# A nanobody against a phage ABA sandwich domain

The target was a phage ABA sandwich domain-containing protein from a Pseudomonadota bacterium.

Target sequence: MLKNDPATMPASKTLNNLIAEEFMKLVPWPEQDPWKPGKLFKSRPAVEGEKPKPIEAPDYSGKIAPAWRVLEKINRQHPVELKSDITGQWFVKFGKRSVVGETAPLAICRAALLSLRPAREIEEDSSEY

The binder was a nanobody of 125 residues, numbered sequentially along its chain.

Starting sequence: EVQLVESGGGLVQPGGSLRLSCAASGVNSGFNTMGWFRQAPGKGREFVATHLNLGGYGRTNYADSVKGRFTISRDNAGNSVYLQMNSLRAEDTAVYYCLFVDLLVPPNGEPPPYWGQGTQVTVSS

Backbone model:
Amino acid sequence: MLKNDPATMPASKTLNNLIAEEFMKLVPWPEQDPWKPGKLFKSRPAVEGEKPKPIEAPDYSGKIAPAWRVLEKINRQHPVELKSDITGQWFVKFGKRSVVGETAPLAICRAALLSLRPAREIEEDSSEY
Amino acid sequence: EVQLVESGGGLVQPGGSLRLSCAASGVNSGFNTMGWFRQAPGKGREFVATHLNLGGYGRTNYADSVKGRFTISRDNAGNSVYLQMNSLRAEDTAVYYCLFVDLLVPPNGEPPPYWGQGTQVTVSS
């Protein structure tokens, strides 16, 4: 098993910040140390003319509402399936790839991280579909 | 335990070039940030460049003072980072430190930075 498997990322502020910046493309608040995990981002004002405020990343890995926005973004480029089993495991399939997590938000965030990899490095799936 | 070894520093004339290298050992994850900070005599440690690695996805960041002159890169295994420094200026004179941050840490902890011992870059006519 590759050490780089996104299925090893736990739900955390670190995962939320990575999703915010690298996948959802939120803009970091200025004058922050770029190597530290505790980042703030610019809010998106609802009213034209209002200035952005510094916010923490949404809780993508812990809350379904922000995680659903992540899933919708994955779905812009891949068909997606979100499933659970009776043991409480959650599975996200997108294109030919899949991930698992102990919650739906976590599985969704892991899928988003995996989707960042270049397409030419995607392992071939032996399934008919 | 992560250990970092920098190399490639030296004396160079203004306008010249140097290439810094940093090799990390003890790395057990492809989810990390590597990069460079520098410290000039009598000053604090200053950000230069970082390279985020998420299992093959890479993203770079640069300090405004070095954009267009410095390029950070990573080898295929992701355990070494390089800093190509072009168009060097006297103000680039500093000890350059390699940074490593492991992003696979416990959920309620902040990942601690690991620092190398540094390599001297001197830009003088």
């Amino acid at each position: 098993m590759l050490k780089n498997d996104p299925a090893t990322m736990p739900a955390s502020k670190t995962l939320n910040n990575l999703i915010a910046e690298e996948f959802m493309k939120l803009v970091p608040w200025p004058e922050q140390d770029p190597w530290k995990p505790g980042k703030l981002f610019k809010s998106r004002p609802a009213v034209e003319g209002e200035k952005p405020k510094p916010i923490e990343a949404p809780d993508y890995s812990g809350k379904i509402a922000p995680a659903w926005r992540v899933l919708e973004k994955i779905n812009r480029q891949h068909p997606v399936e979100l499933k659970s089993d009776i043991t409480g495991q959650w599975f996200v399939k997108f294109g030919k790839r899949s991930v698992v997590g102990e919650t739906a938000p976590l599985a969704i965030c892991r899928a988003a991280l995996l989707s960042l990899r270049p397409a030419r490095e995607i392992e071939e799936d032996s399934s008919e579909y | 335990e992560v250990q970092l070894v920098e190399s490639g520093g030296g004396l160079v004339q203004p306008g010249g070039s140097l290439r810094l290298s940093c090799a990390a050992s003890g790395v057990n994850s492809g989810f990390n940030t590597m990069g460079w900070f520098r410290q000039a005599p009598g000053k604090g440690r200053e950000f230069v460049a970082t390279h985020l690695n998420l299992g093959g996805y890479g993203r770079t960041n640069y300090a405004d003072s070095v954009k267009g002159r410095f390029t950070i890169s990573r080898d295929n295994a992701g355990n070494s980072v390089y800093l190509q420094m072009n168009s060097l200026r006297a103000e680039d004179t500093a000890v350059y430190y390699c940074l490593f941050v492991d992003l696979l840490v416990p959920p309620n902890g902040e990942p601690p930075p690991y620092w190398g011992q540094g390599t001297q870059v001197t830009v003088s006519s």

The site ran from the target's N-terminal segment, across a helix carrying Leu18, Glu21 and Glu22, to a loop around Trp35, with Leu116 and Arg117 alongside. All structures and binding outcomes here were computed, and none was measured.

## CDR1 and CDR2 at the target's helices

The first candidate combined F31W, T50I, G56A and R59N, and its predicted binding was, in short, far worse than the starting design's. Binder Phe31 had rested against target Pro6 and Met9, and binder Arg59 had formed salt bridges with target Glu21 and Glu22; the other two positions had no steady partner. The variant could not be placed reliably, and no single swap could be blamed.

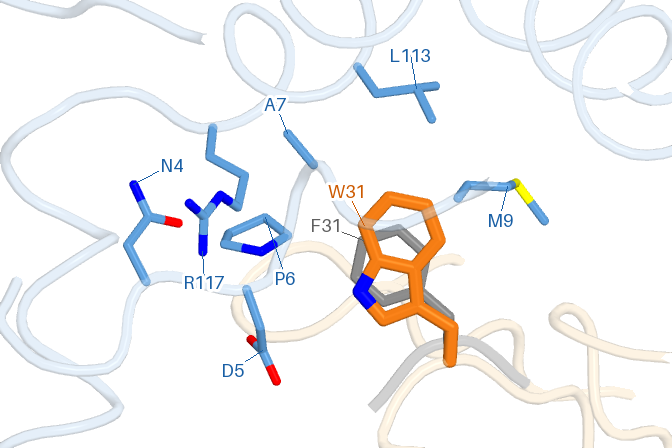
F31W near target Pro6 and Met9, with the old side chain gray, the new one orange and target residues blue. Each close-up shows one of several predicted models, with close polar atoms joined by dashes; a bond that most other predictions lack is treated as absent in the text.

Carrying L54I, R59N, L103S and P107I, the binder was expected to attach much less firmly. Its Leu54 and Leu103 had covered target Leu18, and its Pro107 had met target Pro10. No convincing complex emerged, perhaps because hydrophobic cover and the arginine's charge were lost together.

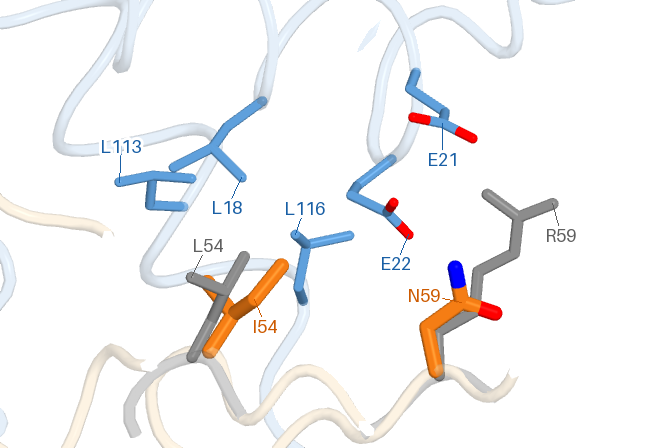
L54I and R59N, laid onto the earlier pose, near target Leu18, Glu21 and Glu22.

## Along CDR3

Once P113Q was introduced, the nanobody became a tighter binder in the prediction, and this candidate became the current lead. The proline had lain against target Trp35, which the glutamine only grazed. Binder Leu52 also lost contact with target Leu18, and binder Glu110 with target Pro37, so the contacts did not explain the gain.

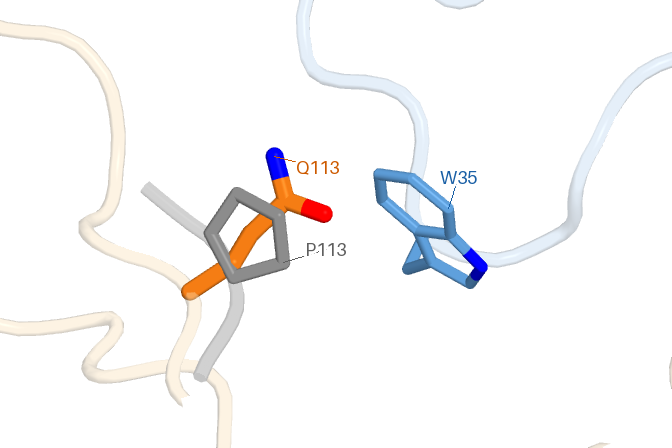
P113Q beside target Trp35.

The candidate with N28T, G55V, G58E and L104P was predicted to bind far less strongly than the current lead. Binder Gly55 had hydrogen-bonded through its backbone to target Arg117, and binder Leu104 had touched target Met9; positions 28 and 58 had no steady contact. Replacing two glycines and adding a proline may have strained the loops, and the pose was left unresolved.

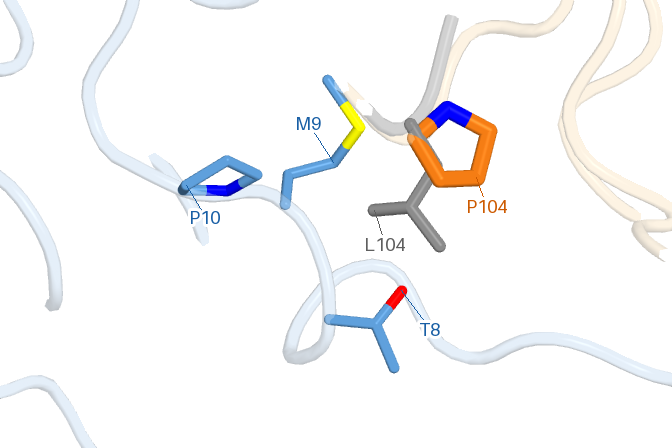
L104P near target Thr8, Met9 and Pro10.

For predicted binding, P107F was severely detrimental. The proline had only brushed target Pro10, Ala11 and Ser12, yet phenylalanine left no dependable docking. I inferred that the proline's ring helped shape CDR3.

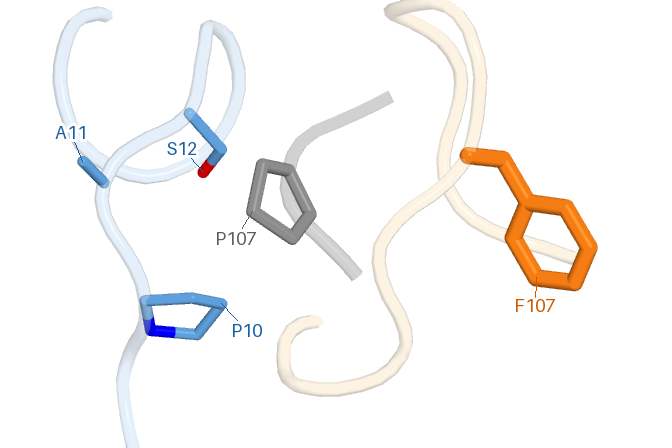
P107F, laid onto the earlier pose, beside target Pro10, Ala11 and Ser12.

Next came G109A, which raised the computed affinity and was carried forward. The glycine had no regular partner, whereas alanine just reached target Thr14, and binder Val101 gained contact with target Trp35. The methyl group may have steadied the loop by narrowing its backbone freedom.

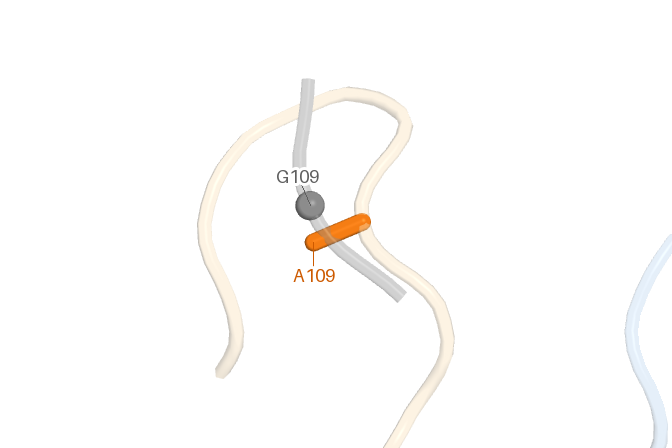
G109A, with no target residue close enough to be drawn.

Taken together, R59M, L104R, P107L and A109V were far worse in the prediction. The swaps removed the arginine that paired with the target's glutamates, put a charge where leucine had met target Thr8 and Met9, replaced the proline at target Pro10 and Ser12, and enlarged the alanine near target Thr14. No trustworthy pose remained to separate their effects.

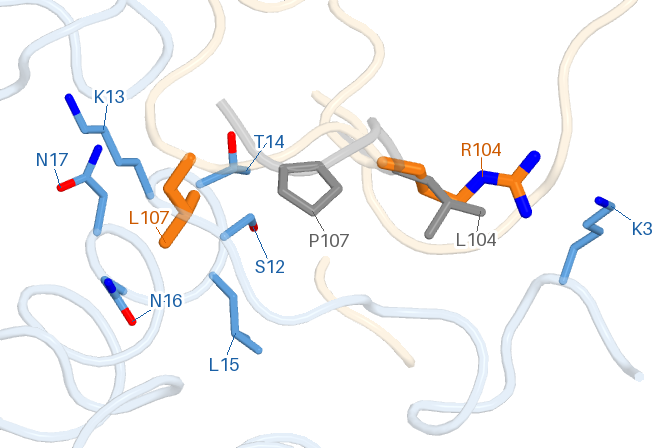
P107L and L104R, laid onto the earlier pose, with target Lys3, Ser12, Lys13 and Thr14.

With L104I, the binder was expected to hold on more firmly, and this became the current lead. Leucine had contacted target Thr8 and Met9, while isoleucine kept only Thr8, but the backbone of binder Ala77 gained a hydrogen bond to target Lys3. The β-branched side chain may have seated the nanobody a little differently against the target's N-terminus.

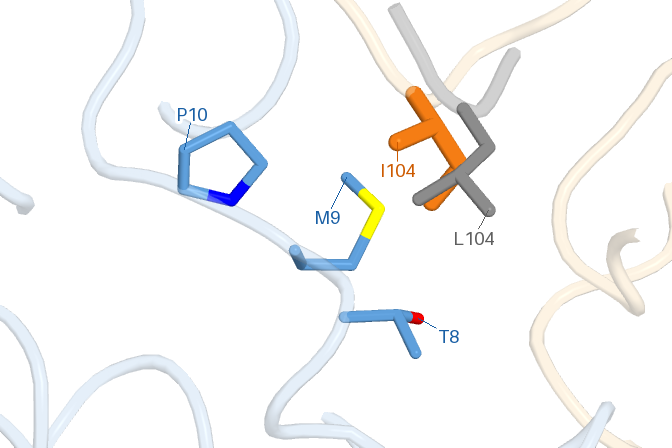
L104I beside target Thr8, Met9 and Pro10.

After P106G, the modelled binding was neither clearly tighter nor weaker, and the current lead stayed. Proline had skimmed target Ser12, and glycine skimmed Ala11 as well. The binder's Ala77 bond and Val101 contact disappeared at no evident cost, so neither looked essential.

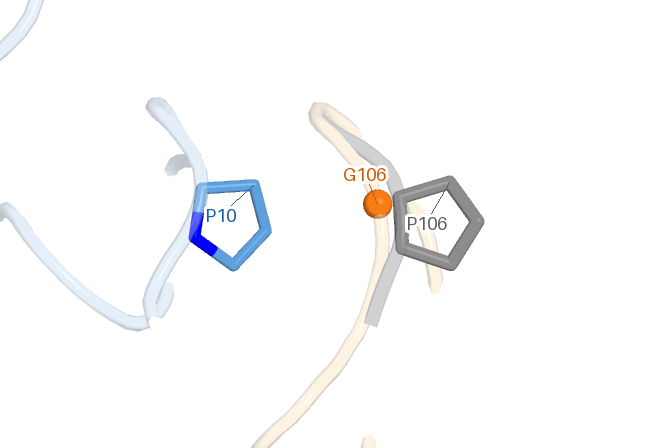
P106G near target Pro10.

The P111I variant was computed to bind much less strongly than the current lead. Binder Pro111 had sat against target Pro37, and with isoleucine the binder found no settled position. Since isoleucine is also hydrophobic, the proline's shape or backbone restraint was probably what mattered.

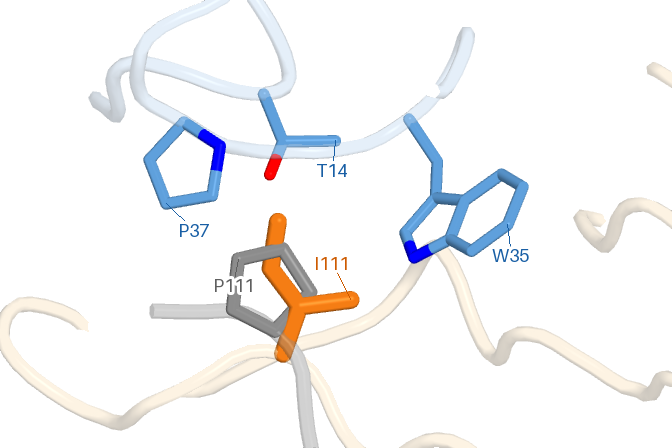
P111I near target Thr14, Trp35 and Pro37.

N108R was detrimental to predicted binding. Asparagine had lightly touched target Lys13; arginine made no lasting contact, and the bond from binder Ala77 to target Lys3 was lost. A positive side chain was plausibly unwelcome beside a lysine.

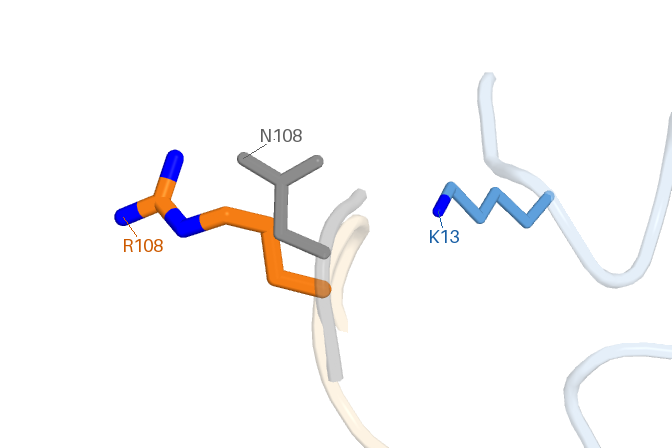
N108R near target Lys13.

## The N-terminal segment and the acidic patch

Then came G55Y, which sharply lowered the modelled affinity. Tyrosine kept glycine's backbone bond to target Arg117, reached target Asn4, Asp5 and Pro6, and hydrogen-bonded to the Asp5 backbone. But the pose shifted: although binder Thr33 gained a bond to the target's Trp35 backbone, binder Gly30 lost its backbone bond with target Lys3, and binder Phe31 left Asn4 and Asp5. The new ring seemed to compete with CDR1 for the same surface.

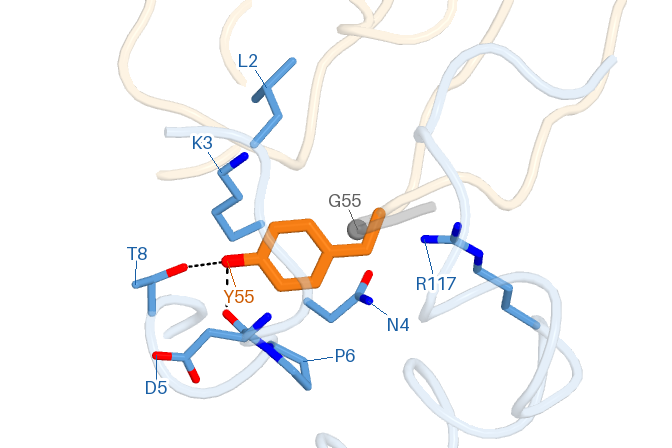
G55Y among target Lys3, Asn4, Asp5, Pro6 and Arg117.

In a word, the prediction for S29M was worse. Methionine lay against target Lys3, which serine had scarcely reached, but the backbone bonds from binder Gly30 and Ala77 to that lysine both vanished. Added side-chain contact was apparently a poor trade for them.

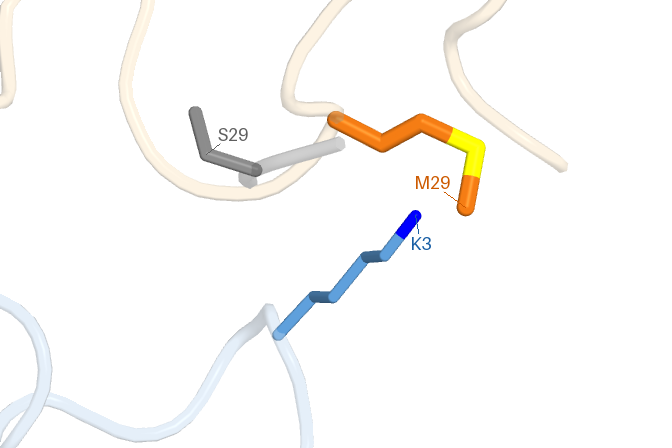
S29M beside target Lys3.

Carrying Y57I, the binder was predicted to attach far less firmly. The tyrosine had hydrogen-bonded to target Glu22 while lying against it and Leu116. Isoleucine offered neither a hydroxyl nor a broad ring, which probably explained why no credible complex formed.

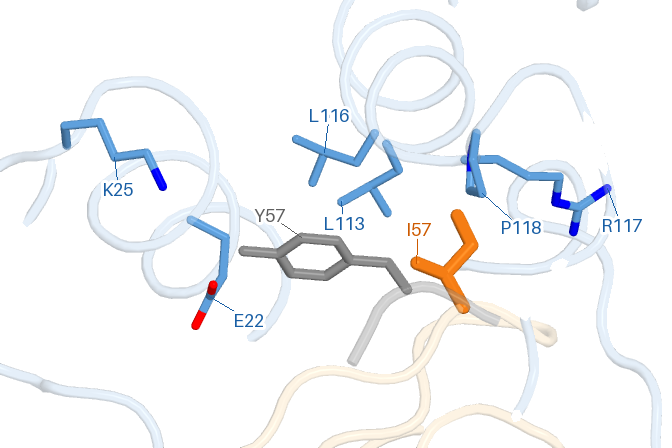
Y57I near target Glu22, Leu116 and Arg117.

Once S29W, T33K, R59G and I104F were introduced, the nanobody became a much weaker binder in the model, and it docked differently. Binder Lys33, replacing a threonine that had grazed target Trp35, took over the salt bridges to target Glu21 and Glu22 but came close to the like charge of target Lys39. Binder Gly59 merely brushed target Arg117, binder Trp29 lost serine's light touch on target Lys3, and position 104 moved from target Thr8 to Lys3. Supplying the positive charge from elsewhere did not rescue this combination.

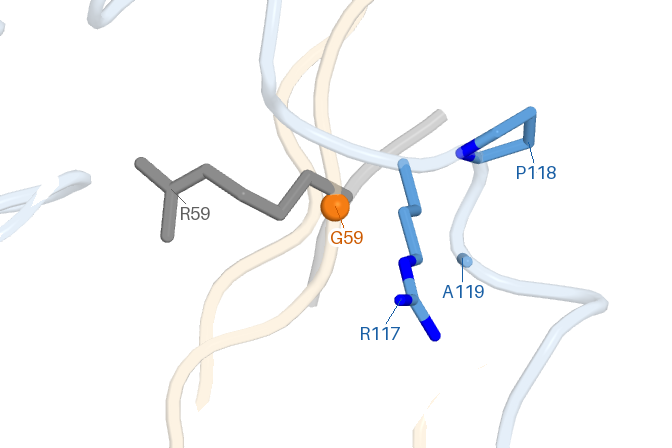
R59G, with the old binder laid onto the new pose, near target Arg117, Pro118 and Ala119.

## CDR3 at the target's Lys13 and Thr14

The V105L candidate was expected to bind far less strongly than the current lead. Both side chains contacted target Thr14, but binder Leu54 lost target Glu22, and the Ala77 bond went again. The longer leucine may have nudged the binder out of register, though the contact changes were modest for so large a drop.

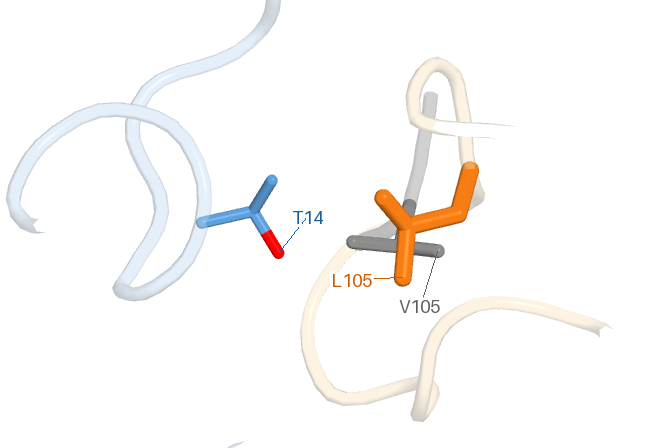
V105L against target Thr14.

The combination of N28D, V105T, P106G and N108D was beneficial for predicted binding and became the current lead. Where asparagine had no steady partner, binder Asp28 formed a salt bridge and a backbone hydrogen bond with target Lys3. Binder Thr105, about valine's size, kept the contact with target Thr14 and added a hydrogen bond. Binder Asp108 turned a faint touch on target Lys13 into a salt bridge, while position 106 still skimmed target Ser12 and binder Val101 left target Trp35. P106G alone had been neutral, so the new polar pairings were the likely source, though none was tested separately.

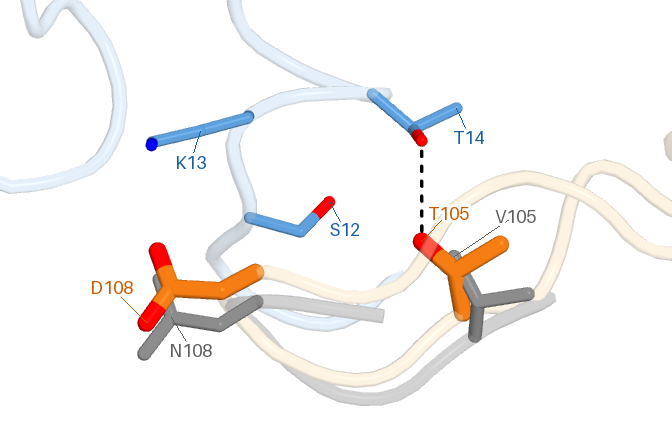
V105T and N108D beside target Ser12, Lys13 and Thr14.

With T33N, T105R, G106L and P107V, the computed affinity fell steeply. Binder Asn33 bonded to the backbone of target Trp35, which threonine had only grazed, and binder Leu106 reached target Thr14. However, position 105 lost its hold on Thr14, and position 107 its backbone bond with target Lys13. The binder's Asp108 salt bridge, Gly30 backbone bond and Phe31 contact with target Asp5 also went, suggesting a disturbance that spread from CDR3 to CDR1.

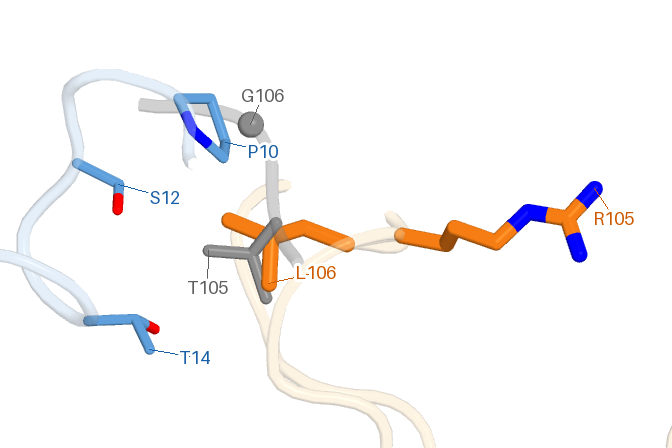
T105R and G106L, with the old binder laid onto the new pose, near target Pro10, Ser12 and Thr14.

## The interface as a whole

The best design carried N28D, L104I, V105T, P106G, N108D, G109A and P113Q. It was predicted to bind far better than the start, with a confidently modelled interface.

Final sequence: EVQLVESGGGLVQPGGSLRLSCAASGVDSGFNTMGWFRQAPGKGREFVATHLNLGGYGRTNYADSVKGRFTISRDNAGNSVYLQMNSLRAEDTAVYYCLFVDLITGPDAEPPQYWGQGTQVTVSS

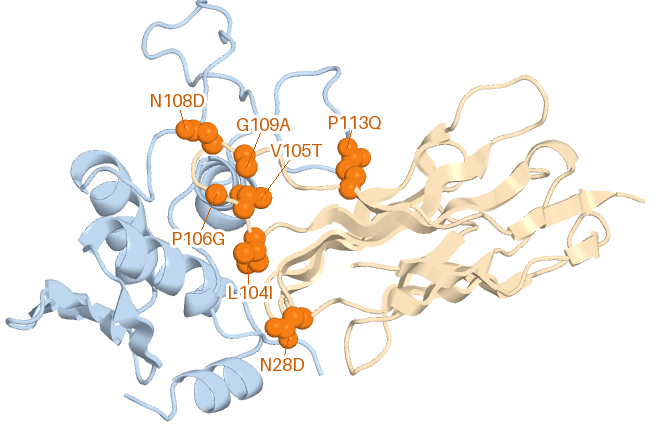
The final complex, with the target pale blue, the binder pale orange and side chains that differ from the start as orange spheres.

The predictions favored a binder that answered the target's charges: aspartates at binder positions 28 and 108 for Lys3 and Lys13, Glu110 for Lys39, and Arg59 with Tyr57 for the Glu21 and Glu22 patch. Every candidate lacking Arg59 fared badly, though always alongside other swaps. Hydrophobic binder residues supplied the cover, with Phe31 and Ile104 on the N-terminal segment, Leu54 and Leu103 over target Leu18, and Phe37, Phe47 and Leu99 around target Trp35.

The models also favored keeping the binder's Pro107 and Pro111, small residues at 29 and 55, alanine at 109, glutamine at 113 and a compact β-branched side chain at 105. They argued against positive charge facing target Lys13, and against bulk that bought new contacts at the expense of CDR1's backbone bonding to target Lys3.